# A Helical Minibinder for a Phenylobacterium PAS Domain Protein

The surface this binder covers on its target, a PAS domain-containing protein from Phenylobacterium, runs from an N-terminal loop across a helix to a patch of charged side chains. The binder has 64 residues and lays two helices against it. All structures and outcomes described here are computational predictions from a structural model, not experimental measurements.

Target sequence: MNQAAPFAVDGPLAPPLARLLAYWEGLKRGQAEIPFWDDLSEVKIEASGAETFILDVFSQPERFRFNDLEVAPPAVERDQLLGLFLDDVVLPEVFALLRAQASAATELMRPTLYRAGGLQRLLLPAWGEGQVRMLVGGLARG

Starting binder sequence: QPSPSEEARQEFIRLFLRIMQKFRERREFLPPEGRPADDREMLETMAFFEELMEEVDRAEREEQ

Each candidate carries two binder substitutions and is compared with the parent, the best design so far. Because the substitutions arrive together, their individual roles can only be inferred.

## The nonpolar contacts

Our model suggests that Phe48→Leu with Ala59→Glu, both in helix 2, greatly hinders recognition of the target. The binder's Phe48 rests against the target's Phe7, Leu97 and Tyr114. The smaller leucine no longer reaches Tyr114, and its neighbor Phe49 loses the target's Phe7. Glu59 only grazes the target's N-terminus, so a loosened nonpolar cluster is the likelier cause. The starting design remains the parent.

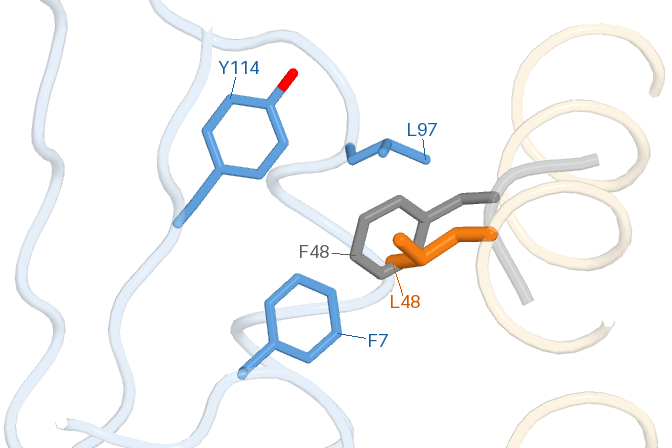
Phe48→Leu beside the target's Phe7, Leu97 and Tyr114, with the old side chain in gray, the new one in orange and target residues in blue. The close-ups each come from a single predicted structure, whose polar contacts are dashed; the text counts only contacts that most of the models share.

The takeaway for Ile19→Val in helix 1 with Leu52→Ala in helix 2 is that predicted binding improves. Valine keeps the target's Ser103 but gives up Ala104, while alanine still meets the target's Pro6. Elsewhere, the binder's Phe48 gains Pro6 and its Arg26 gains Pro61, although its Leu15 leaves Pro6 and its Lys22 loses a salt bridge and a hydrogen bond. Smaller side chains may let the helices settle differently. This candidate becomes the parent.

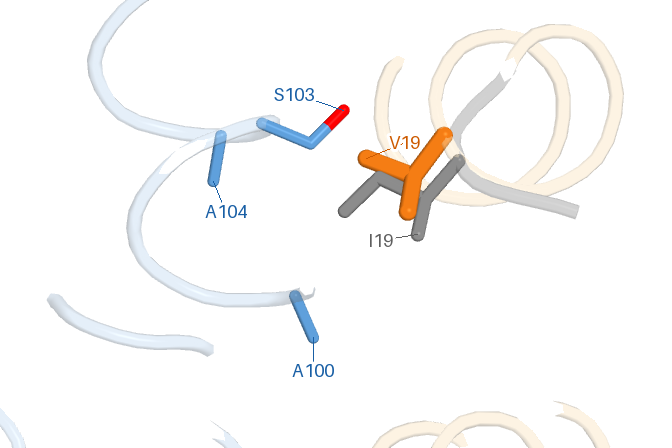
Ile19→Val beside the target's Ala100, Ser103 and Ala104.

When it comes to Phe12→Tyr in helix 1 with Phe48→Tyr, modelled binding gets worse. Tyr12 still touches the target's Pro6, and Tyr48 retains Pro6, Phe7, Leu97 and Tyr114, so the contacts do not explain the decline. One possibility is the cost of burying a hydroxyl group without a hydrogen-bonding partner. Neither substitution is kept.

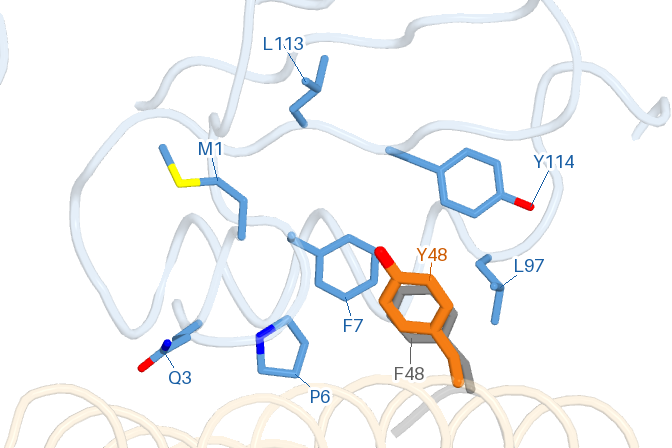
Phe48→Tyr among target residues including Pro6, Phe7, Leu97 and Tyr114.

## The charged patch and the target helix

Swapped into the parent, Asp38→Lys and Glu55→Gln, both in helix 2, severely impair predicted binding. The binder's Asp38 forms a salt bridge with the target's Arg99, and lysine replaces that attraction with a nearby like charge. Gln55 also gives up a contact with the target's Ala4, and the binder's Arg26 leaves Pro61. Repulsion is a plausible cause, and the parent stands.

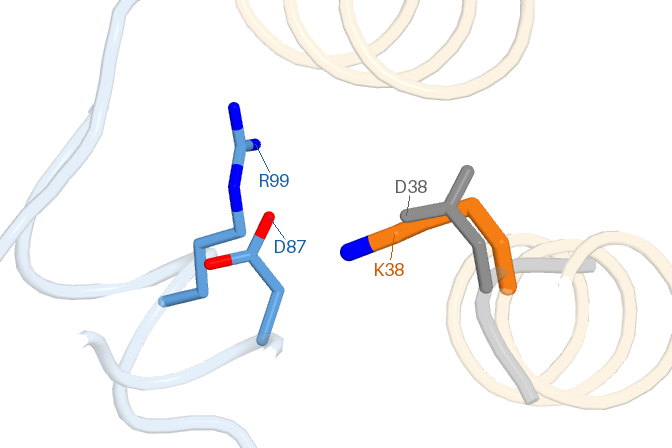
Asp38→Lys near the target's Asp87 and Arg99.

Next to the parent, the candidate with Leu15→Phe and Phe29→Leu, both in helix 1, is expected to bind far worse. In the parent, Leu15 sits against the target's Ala104, Glu107 and Leu108, and Phe29 covers the target's Pro61. The model cannot place this candidate reliably, so there are no new contacts to interpret, and it is set aside.

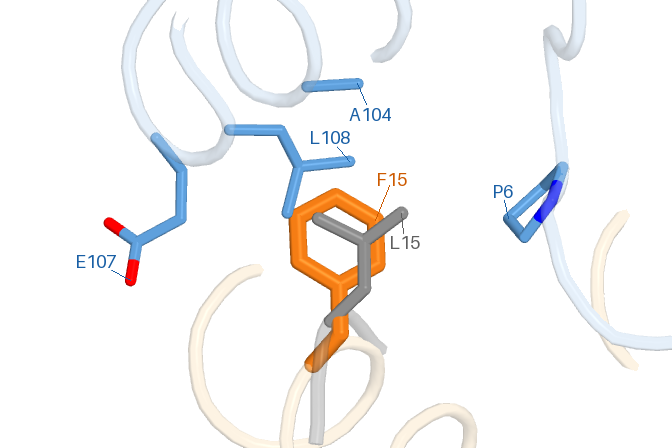
Leu15→Phe beside the target's Pro6, Ala104, Glu107 and Leu108.

Relative to the parent, Leu15→His with Arg26→Lys in helix 1 makes the computed interaction much weaker. The parent's Arg26 lies along the target's Pro61 and Arg63 and forms a salt bridge with Asp87. Lysine preserves the charge but lacks the broad guanidinium group, while histidine brings a polar ring to leucine's largely nonpolar site. Either could matter, but the binding position is again too uncertain to tell. The parent is retained.

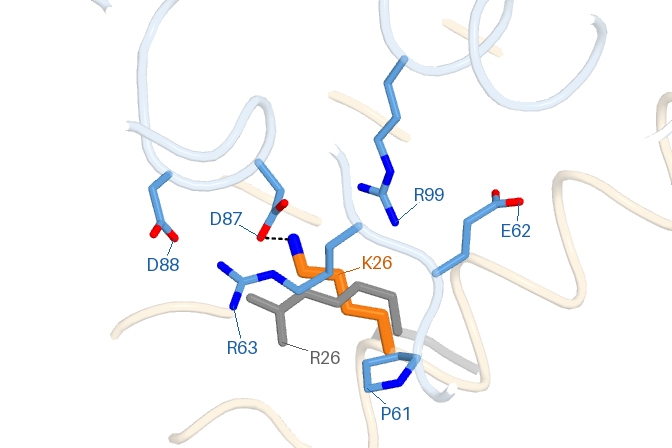
Arg26→Lys near the target's Pro61, Arg63, Asp87 and Arg99.

Our model suggests that Glu25→Lys with Arg26→Glu, neighbors in helix 1, strongly hinders recognition. Position 25 only brushes the target's Pro61 with either side chain. Glu26 forms salt bridges with the target's Arg63 and Arg99, but now faces Asp87 as a like charge, and the binder's Phe49 loses Phe7. In a patch of mixed charge, new salt bridges need not repay what a reversal costs. The pair is discarded.

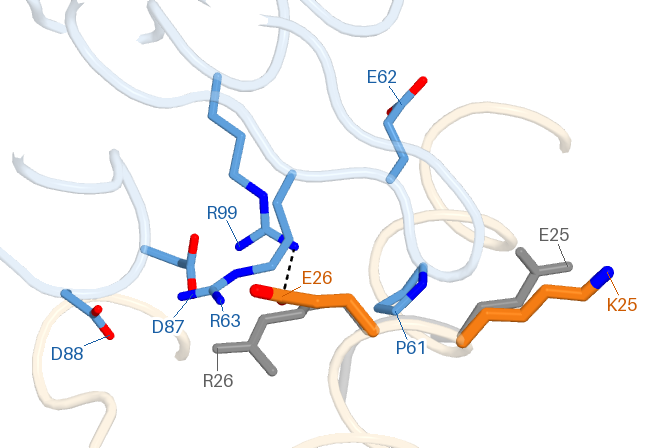
Arg26→Glu and Glu25→Lys near the target's Pro61, Arg63, Asp87 and Arg99.

For Val19→Met with Phe29→Leu, predicted binding deteriorates sharply. Methionine adds the target's Ala100 to Ser103, leucine still touches Pro61, and the binder's Lys22 gains salt bridges to Glu62 and Glu107. These contacts do not account for the loss. Methionine may crowd the target helix, or leucine may cover the proline less well than a flat ring does. The parent is unchanged.

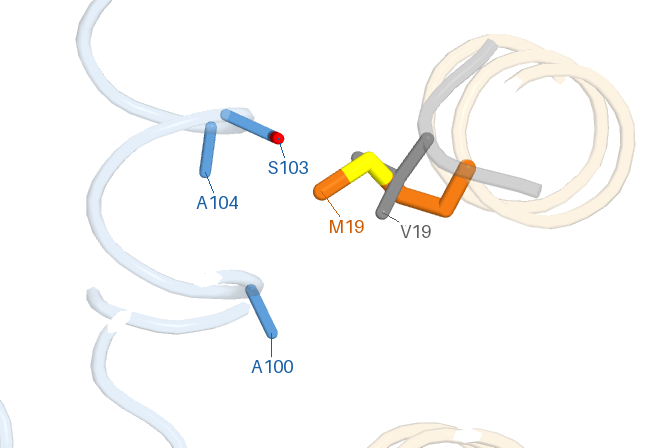
Val19→Met beside the target's Ala100, Ser103 and Ala104.

## Along the two binder helices

With Glu41→Asp and Phe48→Lys in helix 2, modelled binding gets much worse. The parent's Glu41 lies against the target's Arg99 and forms a salt bridge with it, which a shorter aspartate may struggle to reach. Lysine would put a charge into the nonpolar cluster around the target's Phe7 and Leu97. Both explanations are tentative because no dependable bound structure emerges. Neither change is carried forward.

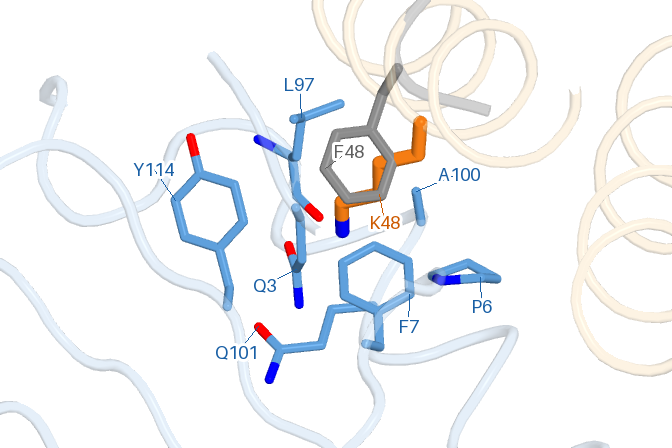
Phe48→Lys, with the candidate laid onto the parent's pose, near the target's Pro6, Phe7, Leu97 and Tyr114.

Introduced into the parent, Leu15→Trp and Glu55→Ile greatly impair predicted binding. Tryptophan keeps the target's Ala104 but trades Glu107 and Leu108 for Pro6, Phe7 and Ala100. Ile55 leaves the target's Ala4 and just grazes Met1. The whole binder shifts, taking its Val19 off Ser103 and its Arg26 off Pro61, which suggests that the large ring cannot fit where leucine does. The parent stands.

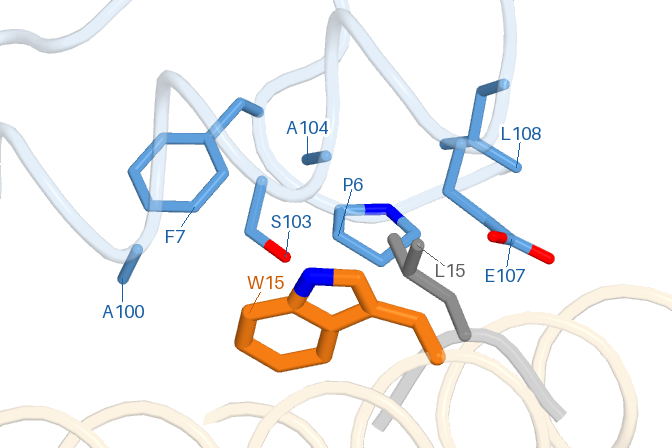
Leu15→Trp among the target's Pro6, Phe7, Ala100, Ala104, Glu107 and Leu108.

Beside the parent, the candidate with Gln10→Ala in helix 1 and Phe48→Ile is expected to bind far worse. Position 10 has no lasting contact with the target in either form. Isoleucine holds only the target's Leu97, abandoning Pro6, Phe7 and Tyr114, and the binder's Phe49 again loses Phe7. A short, branched side chain seems unable to span this site, and the candidate is dropped.

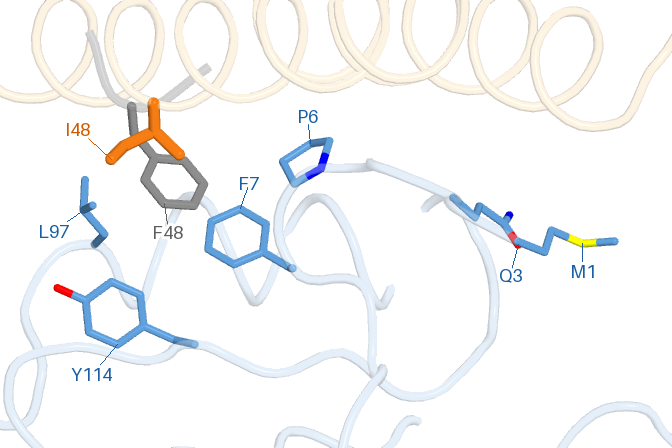
Phe48→Ile near the target's Pro6, Phe7, Leu97 and Tyr114.

Relative to the parent, Phe48→Leu with Glu51→Asp in helix 2 makes the computed interaction weaker. Neither acid at position 51 engages the target steadily. This time leucine keeps the target's Pro6 and Phe7 but loses Leu97 and Tyr114, while the binder's Phe49 comes away from Phe7. As before, leucine appears to cover only part of what phenylalanine covers. The parent is retained.

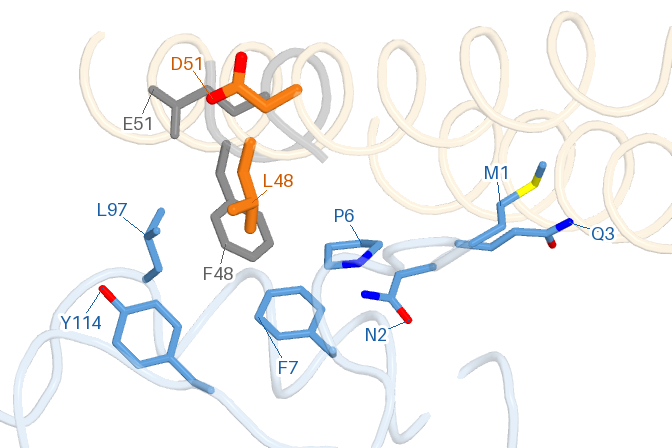
Phe48→Leu and Glu51→Asp near the target's N-terminal residues, Phe7, Leu97 and Tyr114.

## Around the target's Arg99, Pro61 and Ala104

Our model suggests that Asp38→Asn with Val56→Phe, both in helix 2, enhances recognition of the target. Asparagine replaces the salt bridge to the target's Arg99 with a hydrogen bond. Position 56 stays peripheral, brushing the target's Gln3 instead of Ala4. These small differences do not clearly explain the gain, though a neutral amide may suffice where the binder's Glu41 already pairs with Arg99. This candidate becomes the parent.

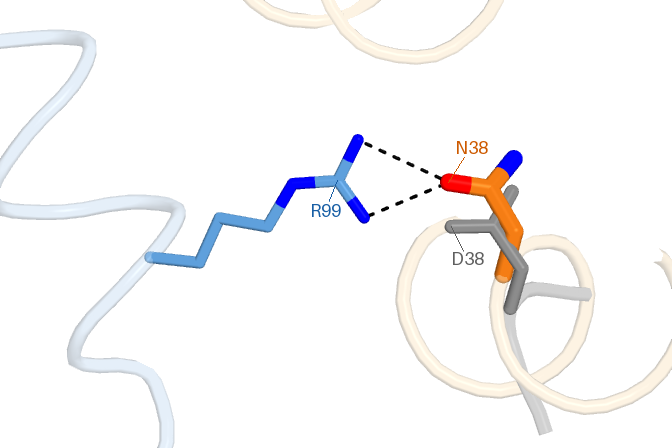
Asp38→Asn beside the target's Arg99.

The result for Val19→Ile with Asn38→Phe is that predicted binding deteriorates. Isoleucine regains the target's Ala104, and the binder's Lys22 recovers salt bridges and a hydrogen bond to the backbone of Ser103. Phe38 lies against the target's Arg99 but cannot hydrogen-bond as asparagine does. That loss, or the extra bulk at position 19, may outweigh the gains. Val19 and Asn38 stay.

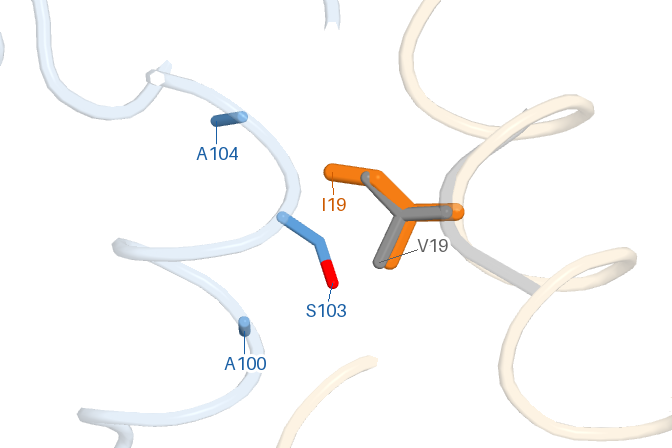
Val19→Ile beside the target's Ala100, Ser103 and Ala104.

As for Phe29→His with Met53→Leu in helix 2, modelled binding stays about where it was. Histidine rests on the target's Pro61 just as phenylalanine does, and position 53 has no persistent target contact with either residue. A flat ring may be enough here, even a polar one. With no clear gain, the parent is kept.

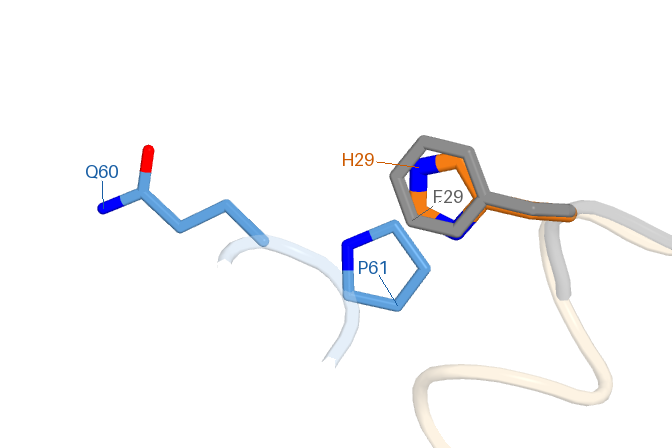
Phe29→His beside the target's Gln60 and Pro61.

Swapped into the parent, Arg26→Met and Phe48→Met impair predicted binding. Met26 touches the target's Pro61, Arg63, Asp87 and Arg99 but cannot form the salt bridge with Asp87. Met48 keeps the target's Phe7 and Leu97 while losing Pro6 and Tyr114, and the binder's Phe49 loses Phe7. A new salt bridge from the binder's Glu11 to the target's Arg110 apparently does not compensate. Both substitutions are discarded.

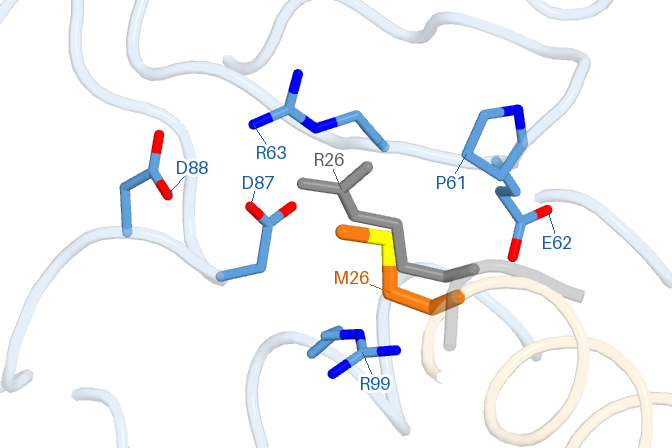
Arg26→Met near the target's Pro61, Arg63, Asp87 and Arg99.

Next to the parent, the candidate with Leu15→Phe and Glu44→Asp in helix 2 is expected to bind far worse. Position 44 only skims the target's Leu97 either way. Phe15 keeps the target's Ala104 but exchanges Glu107 and Leu108 for Pro6 and Ser103. The binder moves, pulling its Phe23 from Ala100 and its Arg26 from Pro61. As with tryptophan, a ring here seems to displace helix 1, and the parent stands.

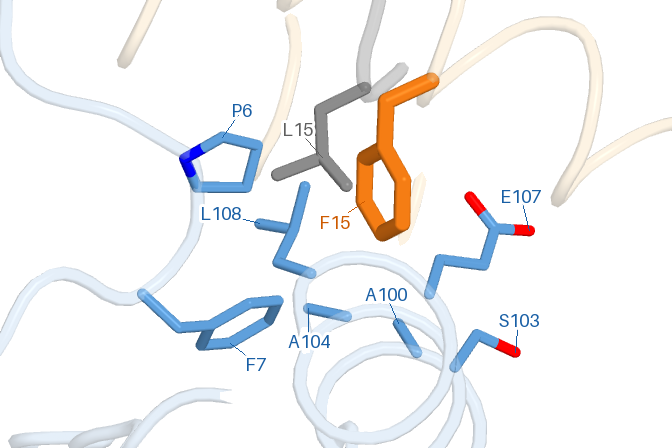
Leu15→Phe among the target's Pro6, Ser103, Ala104, Glu107 and Leu108.

## The complete interface

The best design carries Ile19→Val, Asp38→Asn, Leu52→Ala and Val56→Phe. It is predicted to bind far better than the starting design, and its interface is modelled with confidence.

Final binder sequence: QPSPSEEARQEFIRLFLRVMQKFRERREFLPPEGRPANDREMLETMAFFEEAMEEFDRAEREEQ

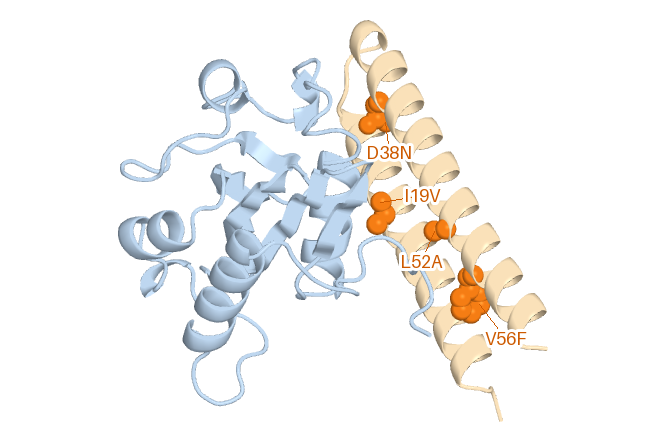
The final complex, with the target in pale blue, the binder in pale orange and the side chains that differ from the start as orange spheres.

The predictions favor phenylalanine at binder position 48, spanning the target's Pro6, Phe7, Leu97 and Tyr114, with the binder's Phe12, Phe49 and Ala52 clustered around Pro6. Every candidate with an aliphatic, charged or hydroxyl-bearing replacement at 48 fares worse. Against the target helix, they favor leucine at binder position 15 and a compact valine at 19, and they disfavor rings at 15 and longer chains at 19.

At the charged patch, the predictions favor the binder's Arg26 paired with the target's Asp87, and a flat ring at position 29 over Pro61. The target's Arg99 is best met by the binder's Glu41 and a small polar residue such as Asn38, avoiding lysine or phenylalanine at 38. Extra salt bridges from the binder's Lys22 appear in several candidates predicted to be weaker, so they are a poor guide. Although no substitution is tested alone, the predictions consistently favor side chains that fit these sites without displacing the helices.